Substitutions in a minibinder against a Shewanella N-acetyltransferase domain-containing protein

Target sequence: MNFTQVKVAAINSIQWFFDDQKLDLMVGEVSDDDYKILCGGYGDLEWPWALSDIGNAENSISFCFKITGGKIPDGIAMGLFDTENETLSIYMIESFVRQNNTHPLSGRMVYFTLVSSLLFLEAFDGKTLHFVDPLNQDLEGYYKSFGFSEPYSYDGENIQSISIDDLRKSITDYN

Starting binder sequence (74 residues): SLLDELERLLDEAEAAEDPDEYFQEIVDVIDEIVDNAIEDYTLEERQRKRRLFKRAKAVFRDNEEGRKRMFGVR

In silico complex, binder last:
Amino acid sequence: MNFTQVKVAAINSIQWFFDDQKLDLMVGEVSDDDYKILCGGYGDLEWPWALSDIGNAENSISFCFKITGGKIPDGIAMGLFDTENETLSIYMIESFVRQNNTHPLSGRMVYFTLVSSLLFLEAFDGKTLHFVDPLNQDLEGYYKSFGFSEPYSYDGENIQSISIDDLRKSITDYN
Amino acid sequence: SLLDELERLLDEAEAAEDPDEYFQEIVDVIDEIVDNAIEDYTLEERQRKRRLFKRAKAVFRDNEEGRKRMFGVR
């Protein structure tokens, strides 16, 4: 398996989903220019810290994509796929346009992250999606509404999990 | 090293009655690691960095600013 080619195929599948939805948005990997913008304090989260984890493990494939209508990101999700456990773990999600109620991402960044995660998992024959350390109990409840598990502790992290089958069902029901 | 400094600060914060007194020093060291050192880290050093960042998240889980900066699944 050529992981670079499979990742490109996954990103293309996500792009086709956005095109099919007529969102006029581009999907791609976070670039060096995006990283510089994030280092300049763009957004509310510590993106430079999160992005420092890319390439840190032998059995890990990065899942770090942006959604943009222009030159700067409108949303970013970051995660790592563990090839041995066949699990995609999402560590950070941000919409930079959440206060723009007319933007296609407004209110839907988590949903697009779930669709993107499903398509990535399908491309890599993955089995499970983890959300790692959800911010608070309200969000834990929100993720349960998509079919995620009750939160549980594993290796110092608070995890909510969903199987790829339940994820696919949840996305189908969302539409 | 910056990883040794981070570990010492985390050891102190974990033992402290008020870990929040260490928040800014720990953030500053993490920022320096990310900005200036991580490009040169070996695989072993990157793994150590990941473990120490995870400890930082745990230490500041109840700190409001820490939650806003470090807990990104939202």
């Amino acid at each position: 398996m050529n992981f670079t080619q499979v990742k490109v195929a996954a990103i293309n599948s996500i792009q086709w989903f956005f095109d099919d939805q007529k969102l006029d948005l581009m999907v791609g990997e976070v670039s060096d220019d995006d990283y510089k913008i994030l280092c300049g304090g763009y957004g509310d989260l510590e993106w430079p810290w999160a992005l420092s984890d890319i390439g840190n493990a032998e059995n890990s494939i990065s899942f770090c994509f942006k959604i943009t209508g222009g030159k700067i990101p409108d949303g970013i999700a970051m995660g790592l796929f563990d090839t041995e456990n066949e699990t995609l773990s999402i560590y950070m999600i941000e919409s930079f346009v959440r206060q723009n109620n007319t933007h296609p991402l407004s209110g839907r960044m988590v949903y697009f992250t779930l669709v993107s995660s499903l398509l990535f998992l399908e491309a890599f024959d993955g089995k499970t999606l983890h959300f790692v350390d959800p911010l608070n109990q309200d969000l834990e409840g929100y993720y349960k509404s998509f079919g995620f598990s009750e939160p549980y502790s594993y290796d110092g992290e608070n995890i909510q999990s969903i199987s790829i089958d339940d994820l696919r069902k949840s996305i189908t029901d969302y539409n | 090293s910056l990883l040794d400094e981070l570990e010492r600060l985390l050891d102190e914060a974990e033992a402290a009655e008020d870990p929040d007194e260490y928040f800014q020093e720990i953030v500053d060291v993490i920022d320096e690691i990310v900005d200036n050192a991580i490009e040169d880290y070996t695989l072993e050093e990157r793994q150590r960095k990941r473990r120490l960042f995870k400890r930082a998240k745990a230490v500041f889980r109840d700190n409001e600013e820490g939650r806003k900066r470090m807990f990104g699944v939202r």

The site comprised the target's helical segment around W49, the flanking loops carrying E46 and N56, strand residues Y91 and I93, and a region including D133, L135 and D155. The binder met it with helices 2 to 4 and a C-terminal tail. No binder was made or assayed; all structures and binding effects were predicted. Each trial was compared with the best design so far, termed the parent sequence.

The first trial introduced G72L into the binder's tail, where glycine had formed a backbone hydrogen bond with target I93. Due to G72L, the predicted interaction was undermined. Leucine packed against target L45 and L135, but the I93 bond disappeared, as did the backbone bond between binder V73 and target L135. The side chain probably displaced a tail that needed to lie close to the target.

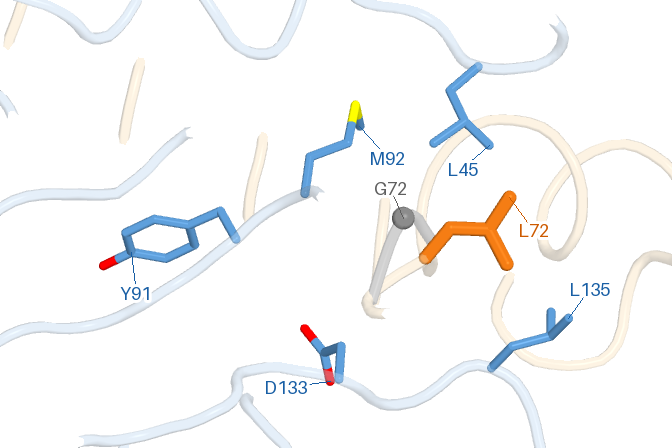
G72L near target L45, M92 and L135, with the old side chain in gray, the new one in orange and target residues in blue. Each close-up shows one of several predicted models, with close polar atoms joined by dashes; only those that persist from model to model count as bonds in the text.

R50L/K57F altered helix 3, where R50 had only grazed target D53, N56 and L80, and K57 had formed a salt bridge with target D133. The pair was predicted to make the binder bind much worse. No reliable pose emerged. Placing hydrophobic groups opposite acidic residues was a plausible cause, although the substitutions were not separated.

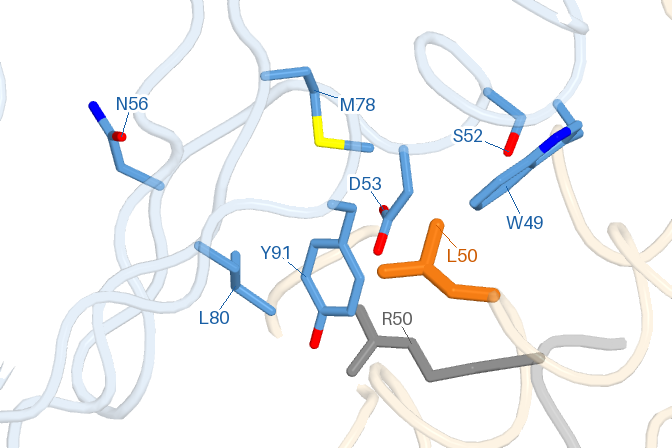
R50L near target D53, N56 and L80.

V34M lengthened a helix 2 residue that had rested on target P48, W49 and S52. As a variant of the parent sequence, it was a weaker predicted binder. Methionine retained W49 and S52 but not P48, and binder V27 and D31 lost contact with W49. Although binder F53 gained that contact, the longer side chain appeared to disturb the seating of helix 2.

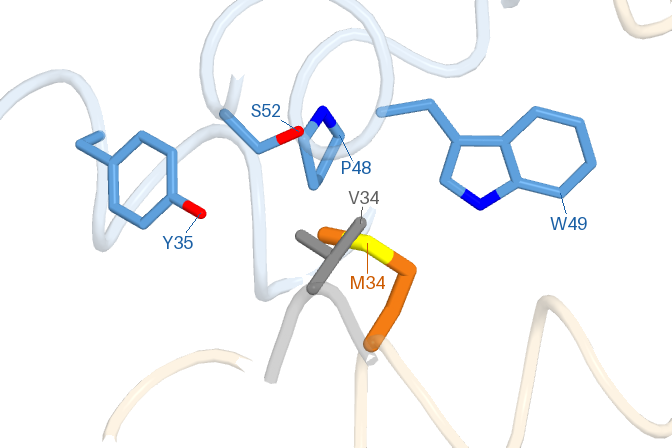
V34M beside target P48, W49 and S52.

R46E reversed the charge of a helix 3 residue that had packed against and hydrogen-bonded to target N56. Due to this substitution, the computed interaction was severely undermined, and the complex could not be modelled with confidence. Glutamate has less reach than arginine, cannot donate the same hydrogen bonds, and may have been repelled by this acidic surface.

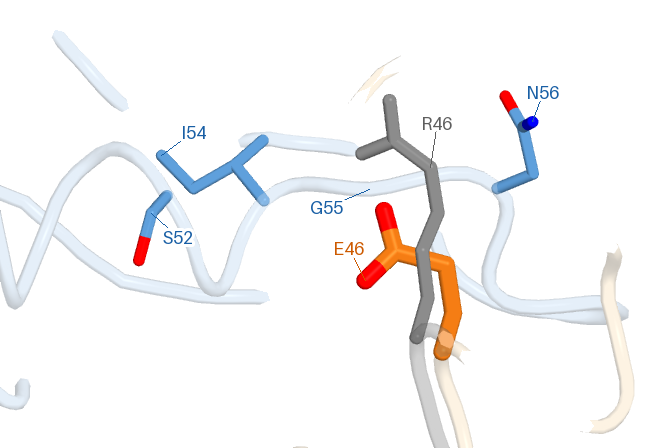
R46E near target I54, G55 and N56.

R50M/R61D replaced the lightly contacting R50 together with R61, a helix 3 salt-bridge partner of target D133. These changes made predicted binding much worse and left no dependable pose. An aspartate facing D133 would turn attraction into repulsion, though methionine may also have contributed.

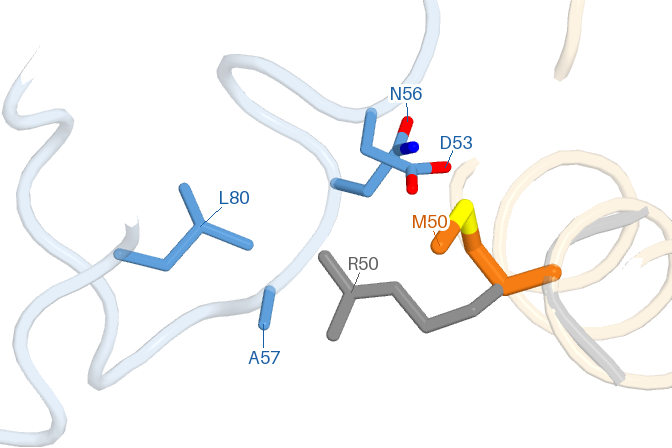
R50M laid onto the parent's pose, near target D53, N56 and L80.

In I30V/K68R, I30 of helix 2 had packed on target W49, while K68 of helix 4 had scarcely reached target D44 and L45. The variant was a stronger predicted binder and became the parent sequence. Valine still packed on W49, arginine remained peripheral, and binder D31 stopped packing on W49. These contacts did not explain the gain.

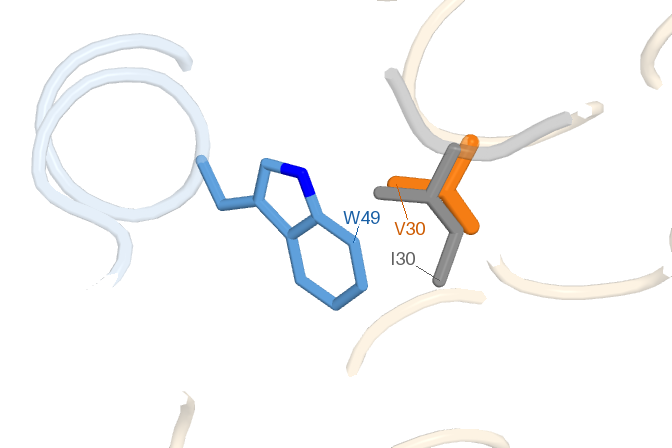
I30V beside target W49.

V30A/R61E changed the valine on target W49 and the arginine that, in this parent, paired with target D133 and bonded to the backbone of G156. Due to the pair, the modelled interaction was greatly undermined. Alanine still touched W49, whereas glutamate made no stable contact. As with R61D, charge reversal beside D133 was a likely cause, but neither trial isolated it.

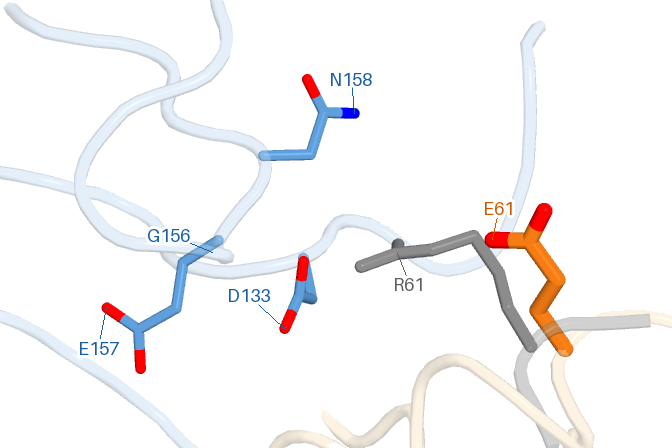
R61E near target D133, G156 and E157.

V30I/F71H restored isoleucine against target W49 and replaced the tail phenylalanine that had packed on target D133. Together they made the binder bind worse in the prediction. Isoleucine kept the W49 contact and histidine touched D133 and L135, but binder R67 lost its packing and backbone-directed hydrogen bond at target L135. That loss may have mattered, although it could not be assigned to either substitution.

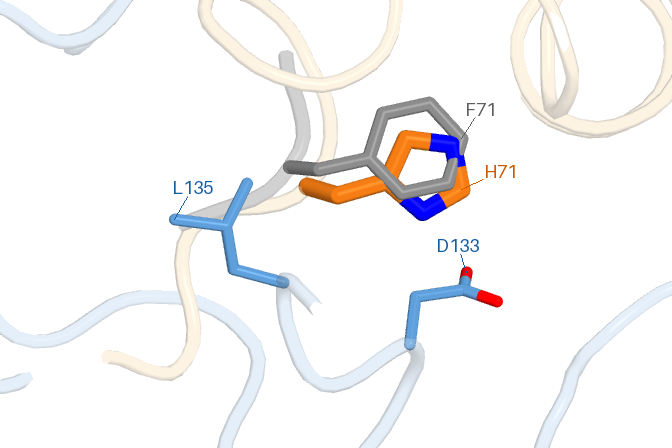
F71H beside target D133 and L135.

R50Y replaced an arginine that now packed on target D53 and hydrogen-bonded to target Y91. Relative to the parent sequence, it was a far weaker predicted binder, with no credible pose. Tyrosine may have been too bulky for the space, and it offered no positive charge to complement D53.

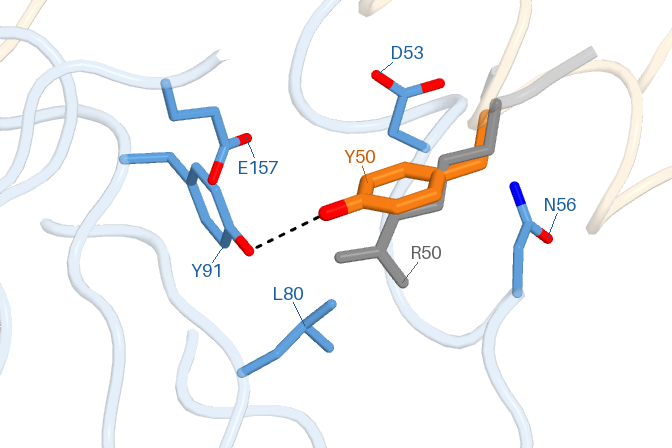
R50Y near target D53, N56 and Y91.

G72Y/R74Y changed the tail, where G72 had bonded to the backbone of target I93, and R74 had packed on target L135 while its backbone bonded to Y143. Due to these substitutions, the predicted interaction was strongly undermined. Y72 merely brushed the target and lost the I93 bond. Y74 instead contacted target L45, E94, R98 and L135, and binder V73 left target P134. As with G72L, added bulk seemed to shift the tail, though either tyrosine could have contributed.

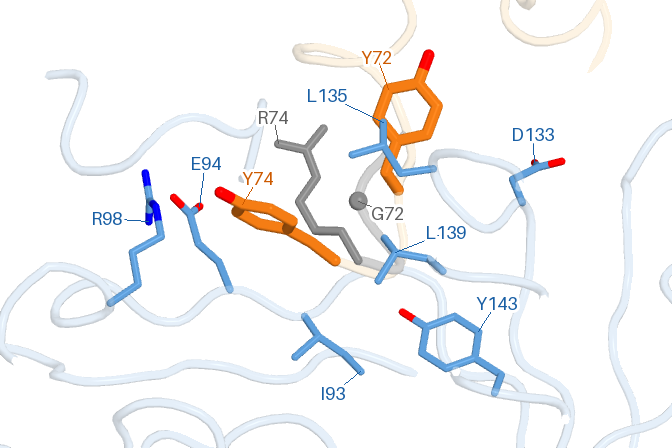
G72Y and R74Y near target I93, E94, R98, L135 and Y143.

D31M replaced a helix 2 aspartate that had hydrogen-bonded to target W49 but lay close to the similarly charged target E46. It was predicted to make the binder bind better and was carried forward. Methionine packed on E46, as did binder M70, while binder F53 and K57 gained contact with W49. Relief of repulsion and added packing probably outweighed the lost hydrogen bond.

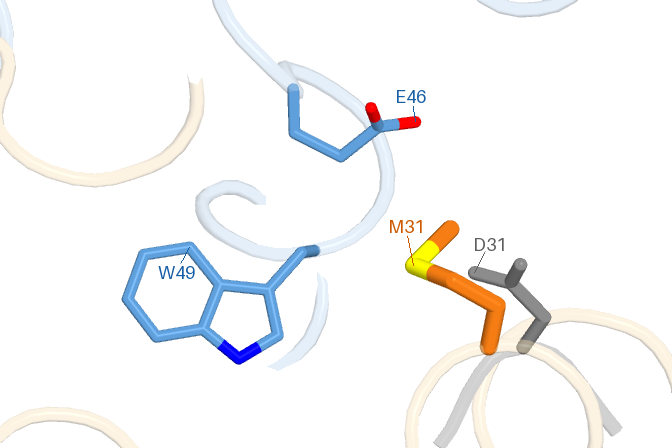
D31M beside target E46 and W49.

F53L/F71H replaced the helix 3 phenylalanine now resting on target W49 and the tail phenylalanine on target D133. The variant was a much weaker predicted binder than its parent. Histidine again touched D133 and L135, but leucine made no steady contact, and binder K57 also left W49. Loss of aromatic packing on the tryptophan was a reasonable explanation, although F71H had also appeared in an earlier weaker variant.

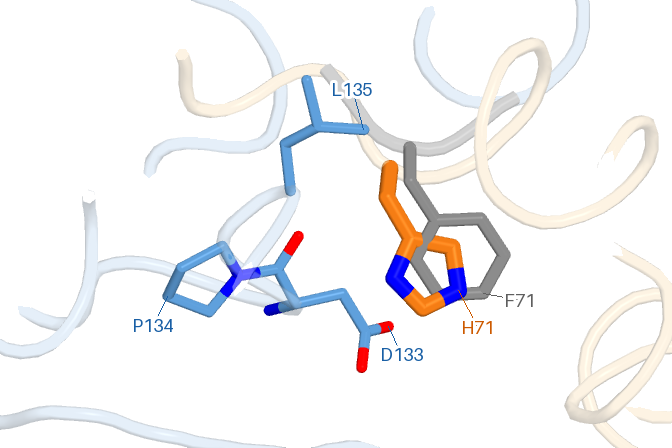
F71H near target D133, P134 and L135.

R67D/M70I altered helix 4, where R67 had packed on target L135 and bonded to its backbone, and M70 had covered target E46 and W49. Due to the pair, the computed interaction was severely undermined, and no pose could be trusted. Aspartate could not replace arginine as a hydrogen-bond donor, and the shorter, branched isoleucine may have lacked methionine's reach; their separate effects were unresolved.

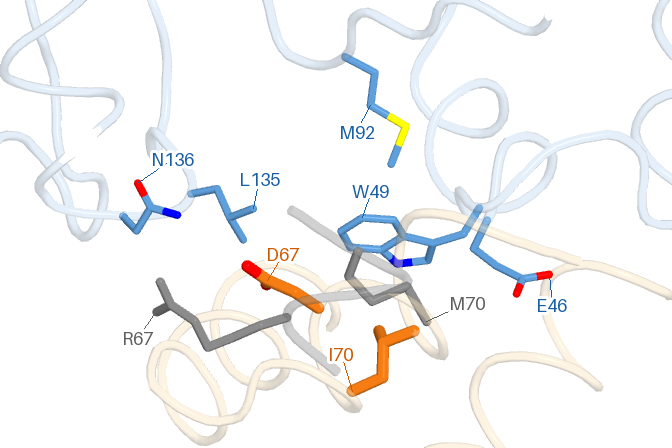
R67D and M70I laid onto the parent's pose, near target E46, W49 and L135.

V30T/R50H changed residues that packed on target W49 and N56, respectively. The pair made predicted binding better and entered the parent sequence. Threonine hydrogen-bonded to W49, and histidine packed against and hydrogen-bonded to target D53 and N56. Binder M31 also reached W49. Threonine adds a hydroxyl at about valine's size, and a compact polar ring may have suited position 50 better than leucine, methionine or tyrosine, but neither substitution was tested alone.

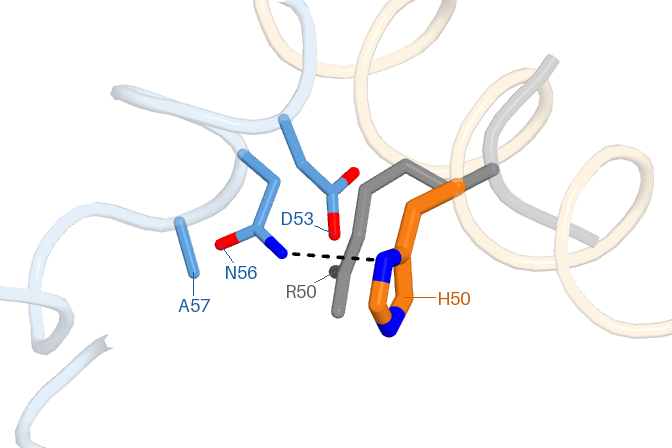
R50H beside target D53, N56 and A57.

K49F/R69K replaced K49 of helix 3, which had hydrogen-bonded to target S52 and formed a salt bridge with D53, and R69 of helix 4, which had engaged target E46 through backbone, packing and charge. This variant was a far weaker predicted binder and yielded no reliable pose. Phenylalanine removed the charge facing D53, probably the more disruptive change, although lysine might not have reproduced arginine's geometry.

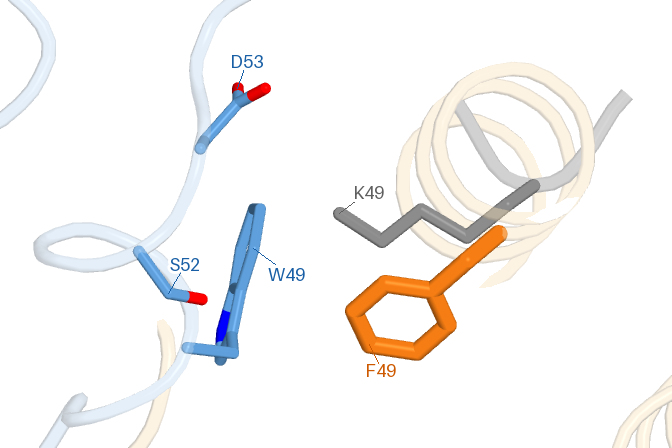
K49F near target W49, S52 and D53.

F71K/R74W changed the tail residues that had contacted target D133 (F71) and target L135 and Y143 (R74). Due to these substitutions, the modelled interaction was greatly undermined. Without a confident pose, the cause remained uncertain; lysine removed an aromatic surface, and tryptophan may have crowded the end of the tail.

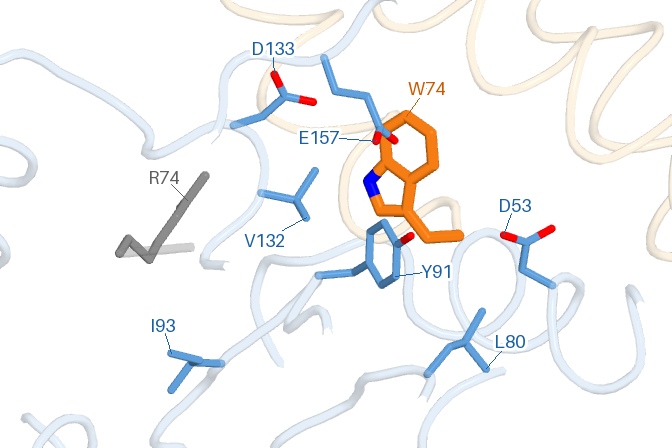
R74W laid onto the parent's pose, with target Y91, I93 and D133 among the residues drawn.

The best design carried I30T/D31M/R50H/K68R. It was predicted to bind far better than the starting binder, with a confidently modelled interface.

Final binder sequence: SLLDELERLLDEAEAAEDPDEYFQEIVDVTMEIVDNAIEDYTLEERQRKHRLFKRAKAVFRDNEEGRRRMFGVR

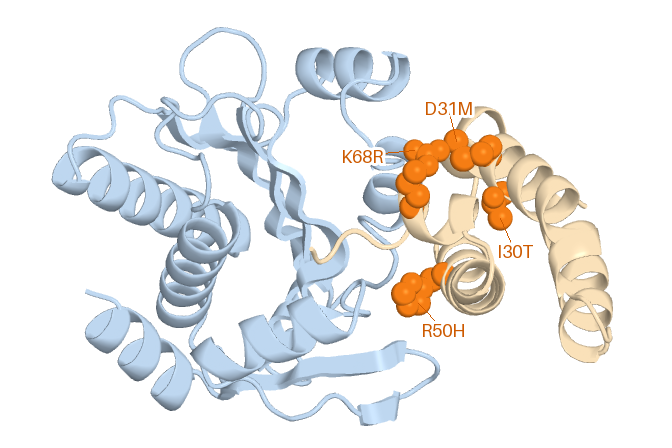
The final complex, with the target in pale blue, the binder in pale orange and the side chains that differ from the start as orange spheres.

Overall, the predictions favored a binder that enclosed target W49 with hydrophobic side chains at positions 31, 34, 53, 60 and 70, joined by a small hydrogen-bonding threonine at 30. Methionine was preferred to aspartate at 31, beside target E46, and valine to methionine at 34. Around this core, the acidic surface was best met by basic binder residues: K49 at D53, K54 at D155, K57 and R61 at D133, and R69 at E46. Binder R46 and R67 supplied hydrogen bonds to the target backbone, and histidine at 50 bridged target D53 and N56.

In the tail, the predictions favored keeping F71, R74 and the small G72, which bonded to target I93, with V73 packed among target Y91, F131, P134 and Y143. They disfavored acidic residues at binder positions 46, 61 and 67, hydrophobic or large aromatic replacements at 49, 50 and 57, and added bulk at 72 and 74. Of these, only R46E, R50Y and G72L were tested singly, so the remaining cautions rested on paired substitutions.